Client: The target is a MORN repeat-containing protein from Actinomycetes.

Target sequence: MRTRARVGIVAAMATVLVGATSTAAYADYYTSGCRNAYNDSGGLDCWVMFWKDGIALGGGEFHAYGEHLFAYDSWADGRGVYVGATWWEGSYKHSNGFKLTSGANTSRTLDLGNIPEGTSVTFTSCQTDDGALLNCRTQTARA

Starting nanobody, numbered sequentially: QVQLQESGGGLVQPGGSLRLSCAASGTTVRETTMGWYRQAPGKERELVASIFVSGGTSYAESVEGRFTISRDNVKNTLYLQMNSLKPEDTAMYYCRDLKHRSWGQGTQVTVSS

Co-folded model of the target and the binder:
């Protein structure tokens, strides 16, 4: 099952002038979903993909097997991608994540370390803008 | 190293169907996010379909309902079933492991108007 929702659009509805710089590509919608992990009993993988005018900009994923965050950028003028995870072990909060800002057709994986099986993981993926996070989507994954 | 070999392209009439295949080595298609890209003449490559590790899928709006991405984990092969083809689907089609930068040679799909 997948979810579609429009992100808020700050429409640069500008009459385009020859030589004018357009604003960076902010997503106008996303696709997202979570699904039982293939090879991690009880695990739940989640993903987000950001789109502008039918073009995939990039996205982020949580993988229960191996407890990884994954981010990719798929368009030259797209914003970077943030992925982050937060989870609890008893009363102790864990948080880790990264921003992928290396440009089009790049990717990065972050190993979160061992997370106890069945732990709920708050997974967040966003676009980035000079360090700021925008158009964020949060989902509950499971290790 | 990752090697991807696309096949199954060809010339079809509008409304026709094709099934593209992508044989993979150096990567395991079940264990990574795989995608199909296309590039029409004079345009940038664009991602049109993805299959995630768990088996979830995502499609560009222009192909949703007509294209289906799938994989055969025994053969380590990615597929793109393309139905109800339109002239605007004419492009070179590439498969990709989204963890890696390299591209194969692609397979040409031409839909005559």
């Amino acid at each position: 099952m997948r979810t579609r929702a429009r992100v808020g659009i700050v429409a640069a509805m500008a009459t385009v002038l020859v030589g004018a710089t357009s604003t960076a590509a902010y997503a106008d919608y996303y696709t997202s979903g979570c699904r039982n992990a293939y090879n991690d009993s009880g695990g739940l993988d989640c993903w987000v993909m950001f789109w502008k005018d039918g073009i995939a900009l990039g996205g982020g994923e949580f993988h229960a097997y191996g407890e990884h965050l994954f981010a990719y950028d798929s368009w030259a003028d797209g914003r970077g991608v943030y992925v982050g995870a937060t989870w609890w072990e008893g009363s102790y909060k864990h948080s880790n994540g990264f921003k992928l800002t290396s440009g089009a057709n790049t990717s990065r994986t972050l190993d979160l370390g061992n997370i106890p099986e069945g732990t709920s993981v708050t997974f967040t993926s966003c676009q980035t803008d000079d360090g700021a996070l925008l158009n964020c989507r949060t989902q509950t994954a499971r290790a | 190293q990752v090697q991807l070999q696309e096949s199954g392209g060809g010339l079809v009439q509008p409304g026709g169907s094709l099934r593209l295949s992508c044989a993979a080595s150096g990567t395991t298609v079940r264990e990574t996010t795989m995608g199909w890209y296309r590039q029409a003449p004079g345009k940038e490559r664009e991602l049109v379909a993805s299959i995630f590790v768990s088996g979830g899928t995502s499609y560009a709006e222009s192909v949703e309902g007509r294209f289906t991405i799938s994989r055969d984990n025994v053969k380590n092969t990615l597929y793109l079933q393309m139905n109800s083809l339109k002239p605007e689907d004419t492009a070179m089609y590439y498969c990709r492991d989204l963890k890696h930068r390299s591209w194969g040679q692609g397979t040409q799909v031409t839909v005559s108007s």

Consultant: Every structure and effect described here comes from computer prediction, not measurement.

Client: In the nanobody, Thr28 of CDR1 has no steady contact, and Leu98 of CDR3 rests against target Phe70 and Tyr72. Explain what T28I with L98F does to binding.

Consultant: The pair enhances predicted binding, making this variant the parent. Ile28 also lacks a steady contact, while Phe98 meets the same aromatic rings. Ring-to-ring packing plausibly helps, though neither mutation is tried alone.

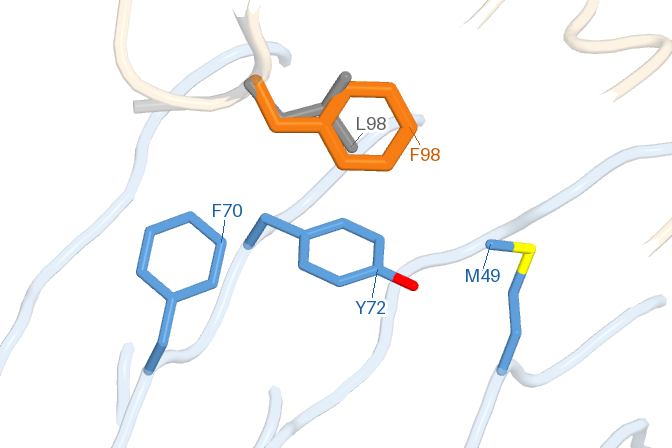
L98F beside target Met49, Phe70 and Tyr72, with the old side chain gray, the new one orange and target residues blue. The close-ups each come from a single predicted structure, whose polar contacts are dashed; the description keeps to bonds found in a majority of the models.

Client: Thr33 in CDR1 hydrogen-bonds to target Glu61, and Lys99 in CDR3 leans on target Phe70. Any binding penalty from T33K with K99L?

Consultant: Yes, a predicted penalty, so the parent stays. The nanobody docks differently, and neither new residue holds a contact. Lysine's charge might seem suited to glutamate, but its length may not fit there.

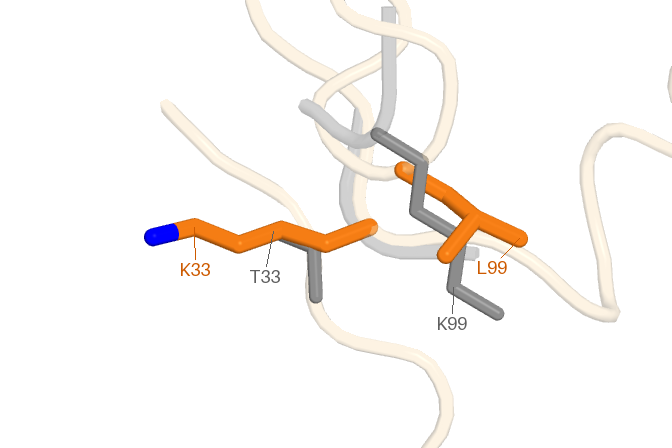
T33K and K99L, with the old binder laid onto the new pose and no target residue close enough to draw.

Client: Phe52 in CDR2 contacts target Trp47, Met49 and Glu61, and Lys99 still meets target Phe70. Do F52I and K99S make the association less stable?

Consultant: No, the modelled association becomes more stable, and both carry forward. Ile52 keeps Trp47 and Glu61 but leaves Met49, while Ser99 only grazes target Phe70 and Ser107. Nanobody Ser58 gains a hydrogen bond to Trp47, so the smaller side chains may let CDR2 settle better.

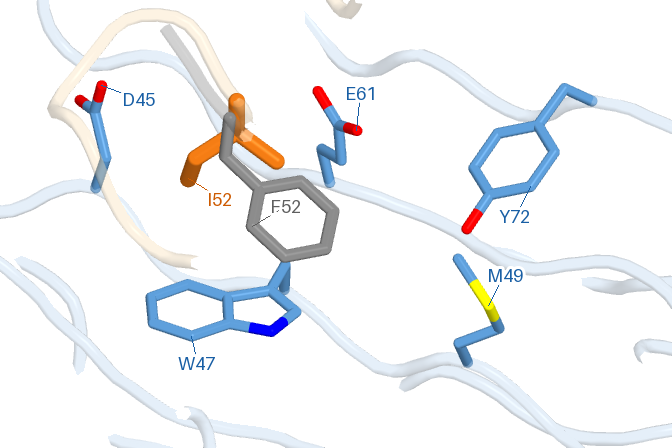
F52I among target Asp45, Trp47, Met49, Glu61 and Tyr72.

Client: Arg30 in CDR1 lies against target Tyr38. Ser58 in CDR2 hydrogen-bonds to target Thr31 and Trp47 and touches Met49, while Arg101 in CDR3 brushes target Asn105. Is the R30Y, S58N, R101G variant worth pursuing?

Consultant: Yes, it is predicted to bind better and becomes the parent. All three positions keep their partners, and nanobody Ser99 gains a backbone hydrogen bond to target Ser107. Asparagine's amide may suit its polar partners, and glycine may relax CDR3, but the credit can't be divided.

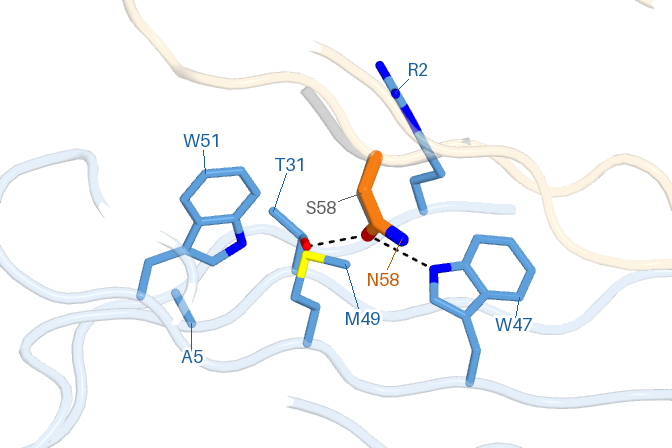
S58N with target Arg2, Ala5, Thr31, Trp47, Met49 and Trp51.

Client: Tyr30 contacts target Tyr38, Thr33 bonds to target Glu61, and Gly56 in CDR2 skims target Arg35 and Trp47. Tighter or looser after Y30N, T33K and G56N?

Consultant: Much looser, by prediction, and the parent stands. No reliable docking emerges, so there are no new contacts to read. T33K recurs from an earlier setback, making it a suspect.

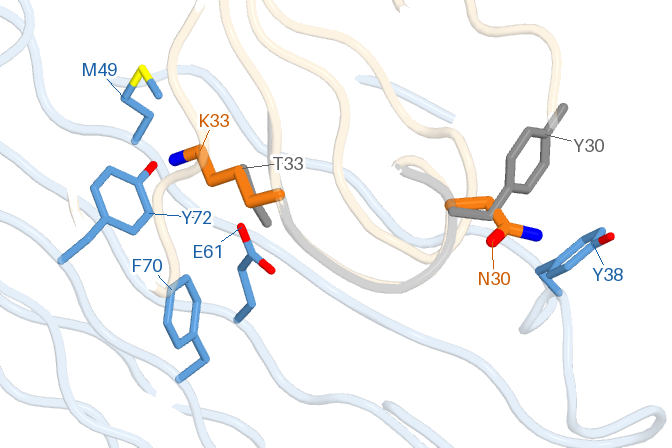
T33K and Y30N laid onto the parent's pose, near target Tyr38, Met49, Glu61, Phe70 and Tyr72.

Client: Ser54 in CDR2 touches target Asp45 and Arg35, with a backbone hydrogen bond to the latter. Phe98 meets target Phe70 and Tyr72, and its backbone bonds to Ser107. Statement: S54E with F98Y would impair recognition. True?

Consultant: True, predicted recognition suffers badly, and both are dropped. The placement is too uncertain to interpret. Glutamate might repel Asp45, or tyrosine's hydroxyl might crowd the aromatic patch.

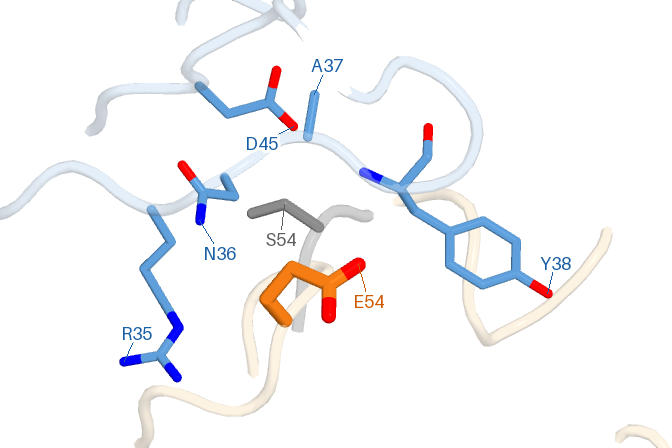
S54E near target Arg35, Asn36, Ala37, Tyr38 and Asp45.

Client: Explain what Y30P with S99M does, given that Tyr30 touches target Tyr38 and Ser99's backbone bonds to target Ser107.

Consultant: Predicted binding is about unchanged, so the parent remains. Pro30 still meets Tyr38, suggesting an aromatic ring is optional. Met99 trades the hydrogen bond for contact with target His63 and Phe70, and nanobody Glu64 loses its salt bridge to target Arg2. Gains and losses may cancel.

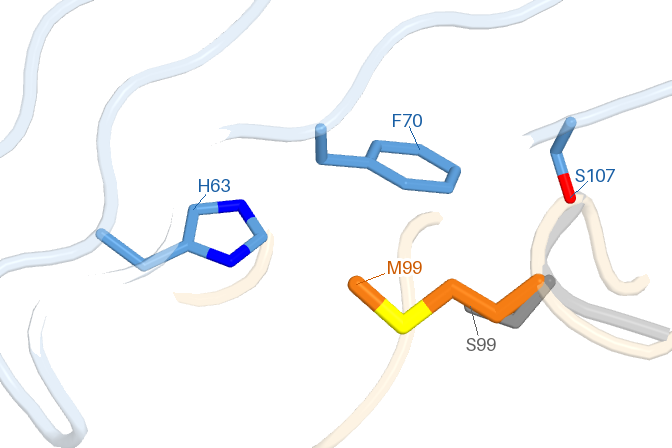
S99M beside target His63, Phe70 and Ser107.

Client: Thr33 bonds to target Glu61, Ile52 touches target Trp47 and Glu61, and the backbone of Thr57 in CDR2 bonds to target Arg2. Any penalty from T33V, I52R and T57I?

Consultant: Yes, a large predicted one, and none is kept. The complex has no dependable arrangement. Valine lacks threonine's hydroxyl, and arginine brings bulk and charge to a packing position, so either could contribute.

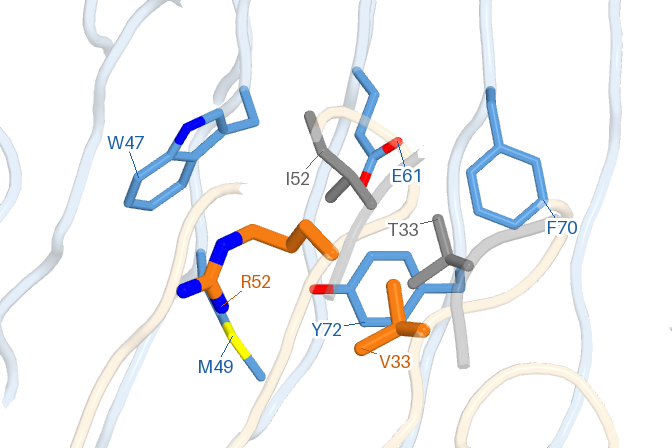
I52R and T33V near target Trp47, Met49, Glu61, Phe70 and Tyr72.

Client: Thr33 and Thr57 have those same bonds, and Val53 in CDR2 grazes target Tyr38 and His63. Do T33E, V53Q and T57L make the association less stable?

Consultant: Yes, far less stable in the prediction, so the parent holds. No trustworthy binding mode appears. Repulsion between Glu33 and target Glu61 is plausible, though not isolated.

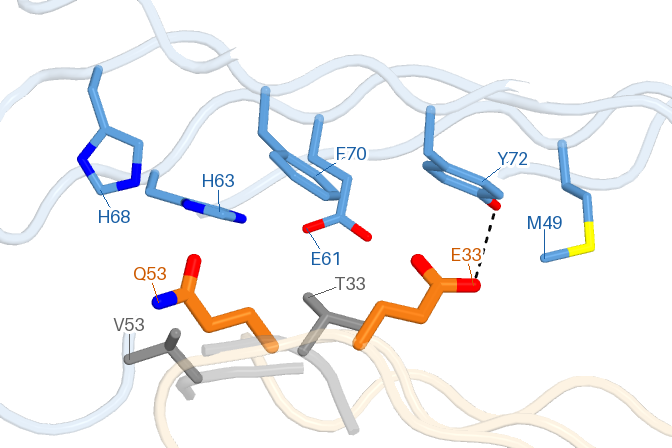
T33E and V53Q near target Met49, Glu61, His63, His68, Phe70 and Tyr72.

Client: In CDR2, Gly55 lightly touches target Arg35, and Tyr59 skims target Arg2, Arg4 and Trp51. Ser99's backbone bonds to target Ser107. Is the G55N, Y59K, S99A variant worth pursuing?

Consultant: No, it is expected to bind worse and is set aside. Ala99 keeps the backbone bond, Asn55 still grazes Arg35, and Lys59 brushes only Trp51. Some contacts appear elsewhere, but nanobody Ser54 loses Arg35 and nanobody Glu64 loses its bridge to Arg2. A disturbed CDR2 seems the likelier cause.

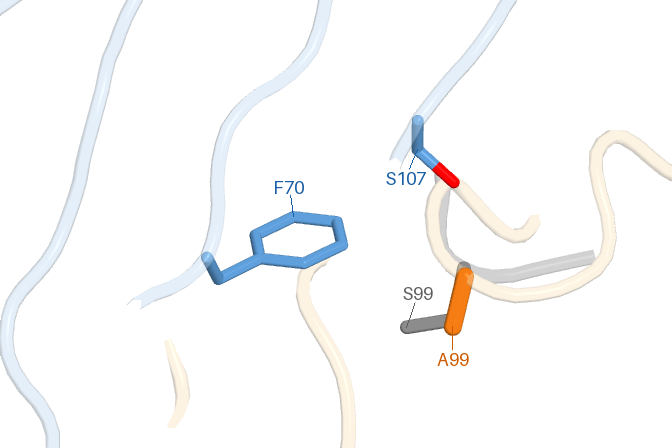
S99A beside target Phe70 and Ser107.

Client: Ser54 sits against target Arg35 and Asp45, its backbone bonded to Arg35, and Gly101 just reaches target Asn105. Tighter or looser after S54A with G101L?

Consultant: Much looser as modelled, so neither is retained. Ala54 keeps both neighbours without the bond, and Leu101 presses against Asn105. The nanobody shifts, losing its Arg96 salt bridge to target Asp73 and its Trp103 packing against Asn105. Leucine may displace CDR3, or serine's hydroxyl may help shape CDR2.

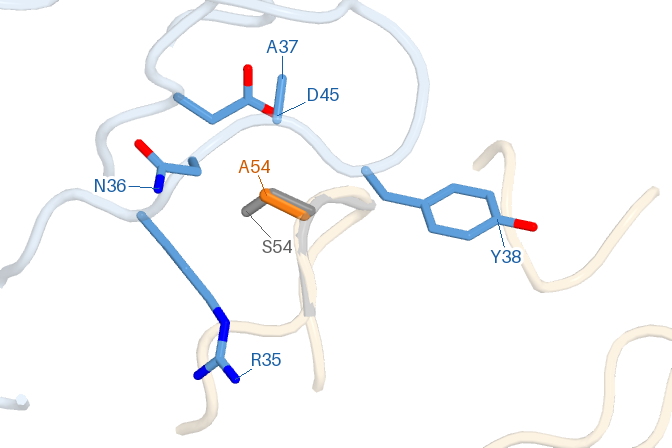
S54A near target Arg35, Asn36, Ala37, Tyr38 and Asp45.

Client: Tyr30 contacts target Tyr38, and Thr57's backbone bonds to target Arg2. Statement: Y30M with T57Q would impair recognition. True?

Consultant: Not true; predicted recognition stays roughly steady, and the parent is unchanged. Met30 keeps the Tyr38 contact, while Gln57 loses the bond and only brushes target Trp47. That bond appears dispensable.

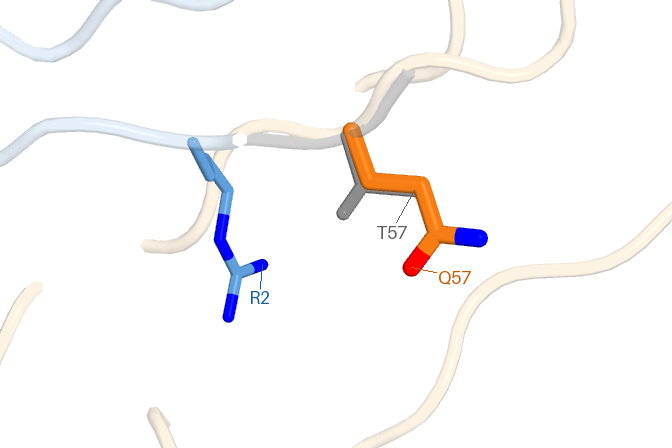
T57Q beside target Arg2.

Client: Ile52 meets target Trp47 and Glu61, Gly55 grazes target Arg35, and Tyr59 skims target Arg2, Arg4 and Trp51. Explain what I52L, G55I and Y59W do to binding.

Consultant: They severely impair predicted binding and are discarded. With the docking unresolved, contacts can't explain it. Glycine permits backbone turns that isoleucine resists, so CDR2 may lose its shape.

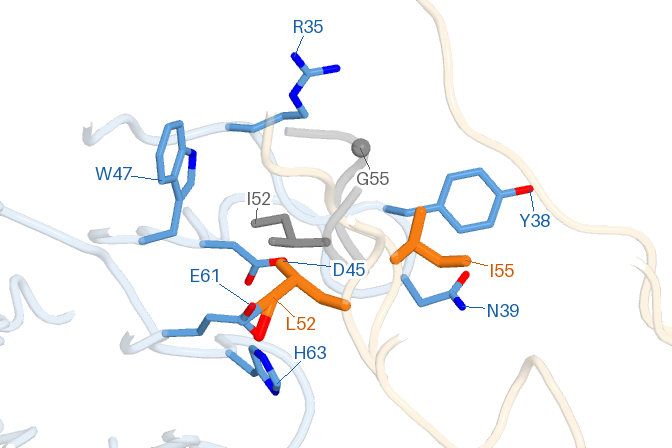
I52L and G55I near target Arg35, Tyr38, Asn39, Asp45, Trp47, Glu61 and His63.

Client: Gly56 lightly touches target Arg35 and Trp47, and Ser99's backbone bonds to target Ser107. Any penalty from G56Y with S99Q?

Consultant: Yes, a heavy computed penalty, leaving the parent in place. Tyr56 lies against Trp47, and Gln99 loses the bond. The pose moves: nanobody Asn58 loses its bond to Trp47, and framework Leu47 leaves target Met49 and Trp51. The added ring may pry CDR2 out of position.

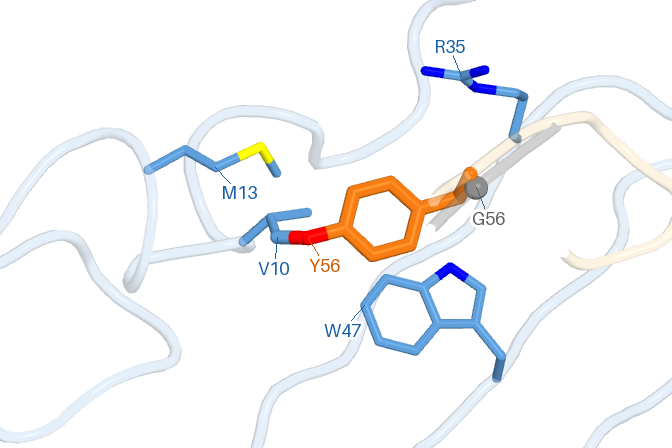
G56Y, with the old binder laid onto the new pose, near target Val10, Met13, Arg35 and Trp47.

Client: Tyr30 touches target Tyr38, Thr33 bonds to target Glu61, and Ile52 meets target Trp47 and Glu61. Do Y30F, T33V and I52G make the association less stable?

Consultant: Yes, much less stable by prediction, and they aren't adopted. The nanobody shifts. Phe30 keeps Tyr38, but Val33 meets target Phe70 and Tyr72 instead of Glu61, and Gly52 leaves Trp47. Since position 30 tolerates several residues, the lost hydroxyl and packing are likelier causes.

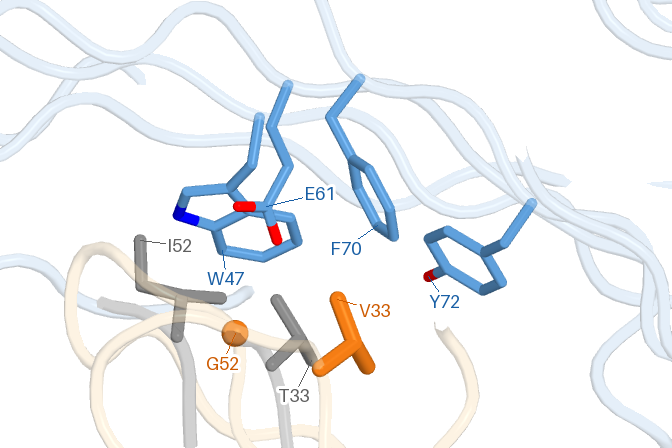
T33V and I52G near target Trp47, Glu61, Phe70 and Tyr72.

Client: Which design comes out best overall?

Consultant: The parent carrying T28I, R30Y, F52I, S58N, L98F, K99S and R101G. It is predicted to bind far better than the start, with a confidently modelled interface.

Its sequence: QVQLQESGGGLVQPGGSLRLSCAASGTIVYETTMGWYRQAPGKERELVASIIVSGGTNYAESVEGRFTISRDNVKNTLYLQMNSLKPEDTAMYYCRDFSHGSWGQGTQVTVSS

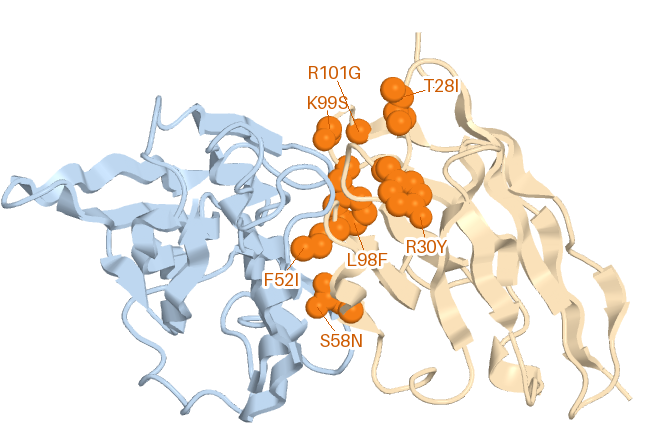
The whole final complex, with the target pale blue, the binder pale orange and side chains that differ from the start as orange spheres.

Client: What does this target want from a binder?

Consultant: The predictions favor hydrophobic packing across its strands: Phe98 against target Phe70 and Tyr72, Ile52 against target Trp47, and framework Leu47 and Ala60 against target Trp51. They also favor compact polar residues: Thr33 for target Glu61, Ser54 beside target Arg35 and Asp45, and Asn58 for target Thr31 and Trp47. Complementary charges complete the interface, with nanobody Arg96 meeting target Asp73, and nanobody Glu64 meeting target Arg2 and Arg4.

Position 30 accepts tyrosine, proline or methionine against target Tyr38, and positions 57 and 99 allow some variation. The predictions argue against replacing Thr33 or Ser54, swapping out Ile52, or adding bulk at Gly55, Gly56 or Gly101. Every variant combines mutations, so each of these preferences remains an inference.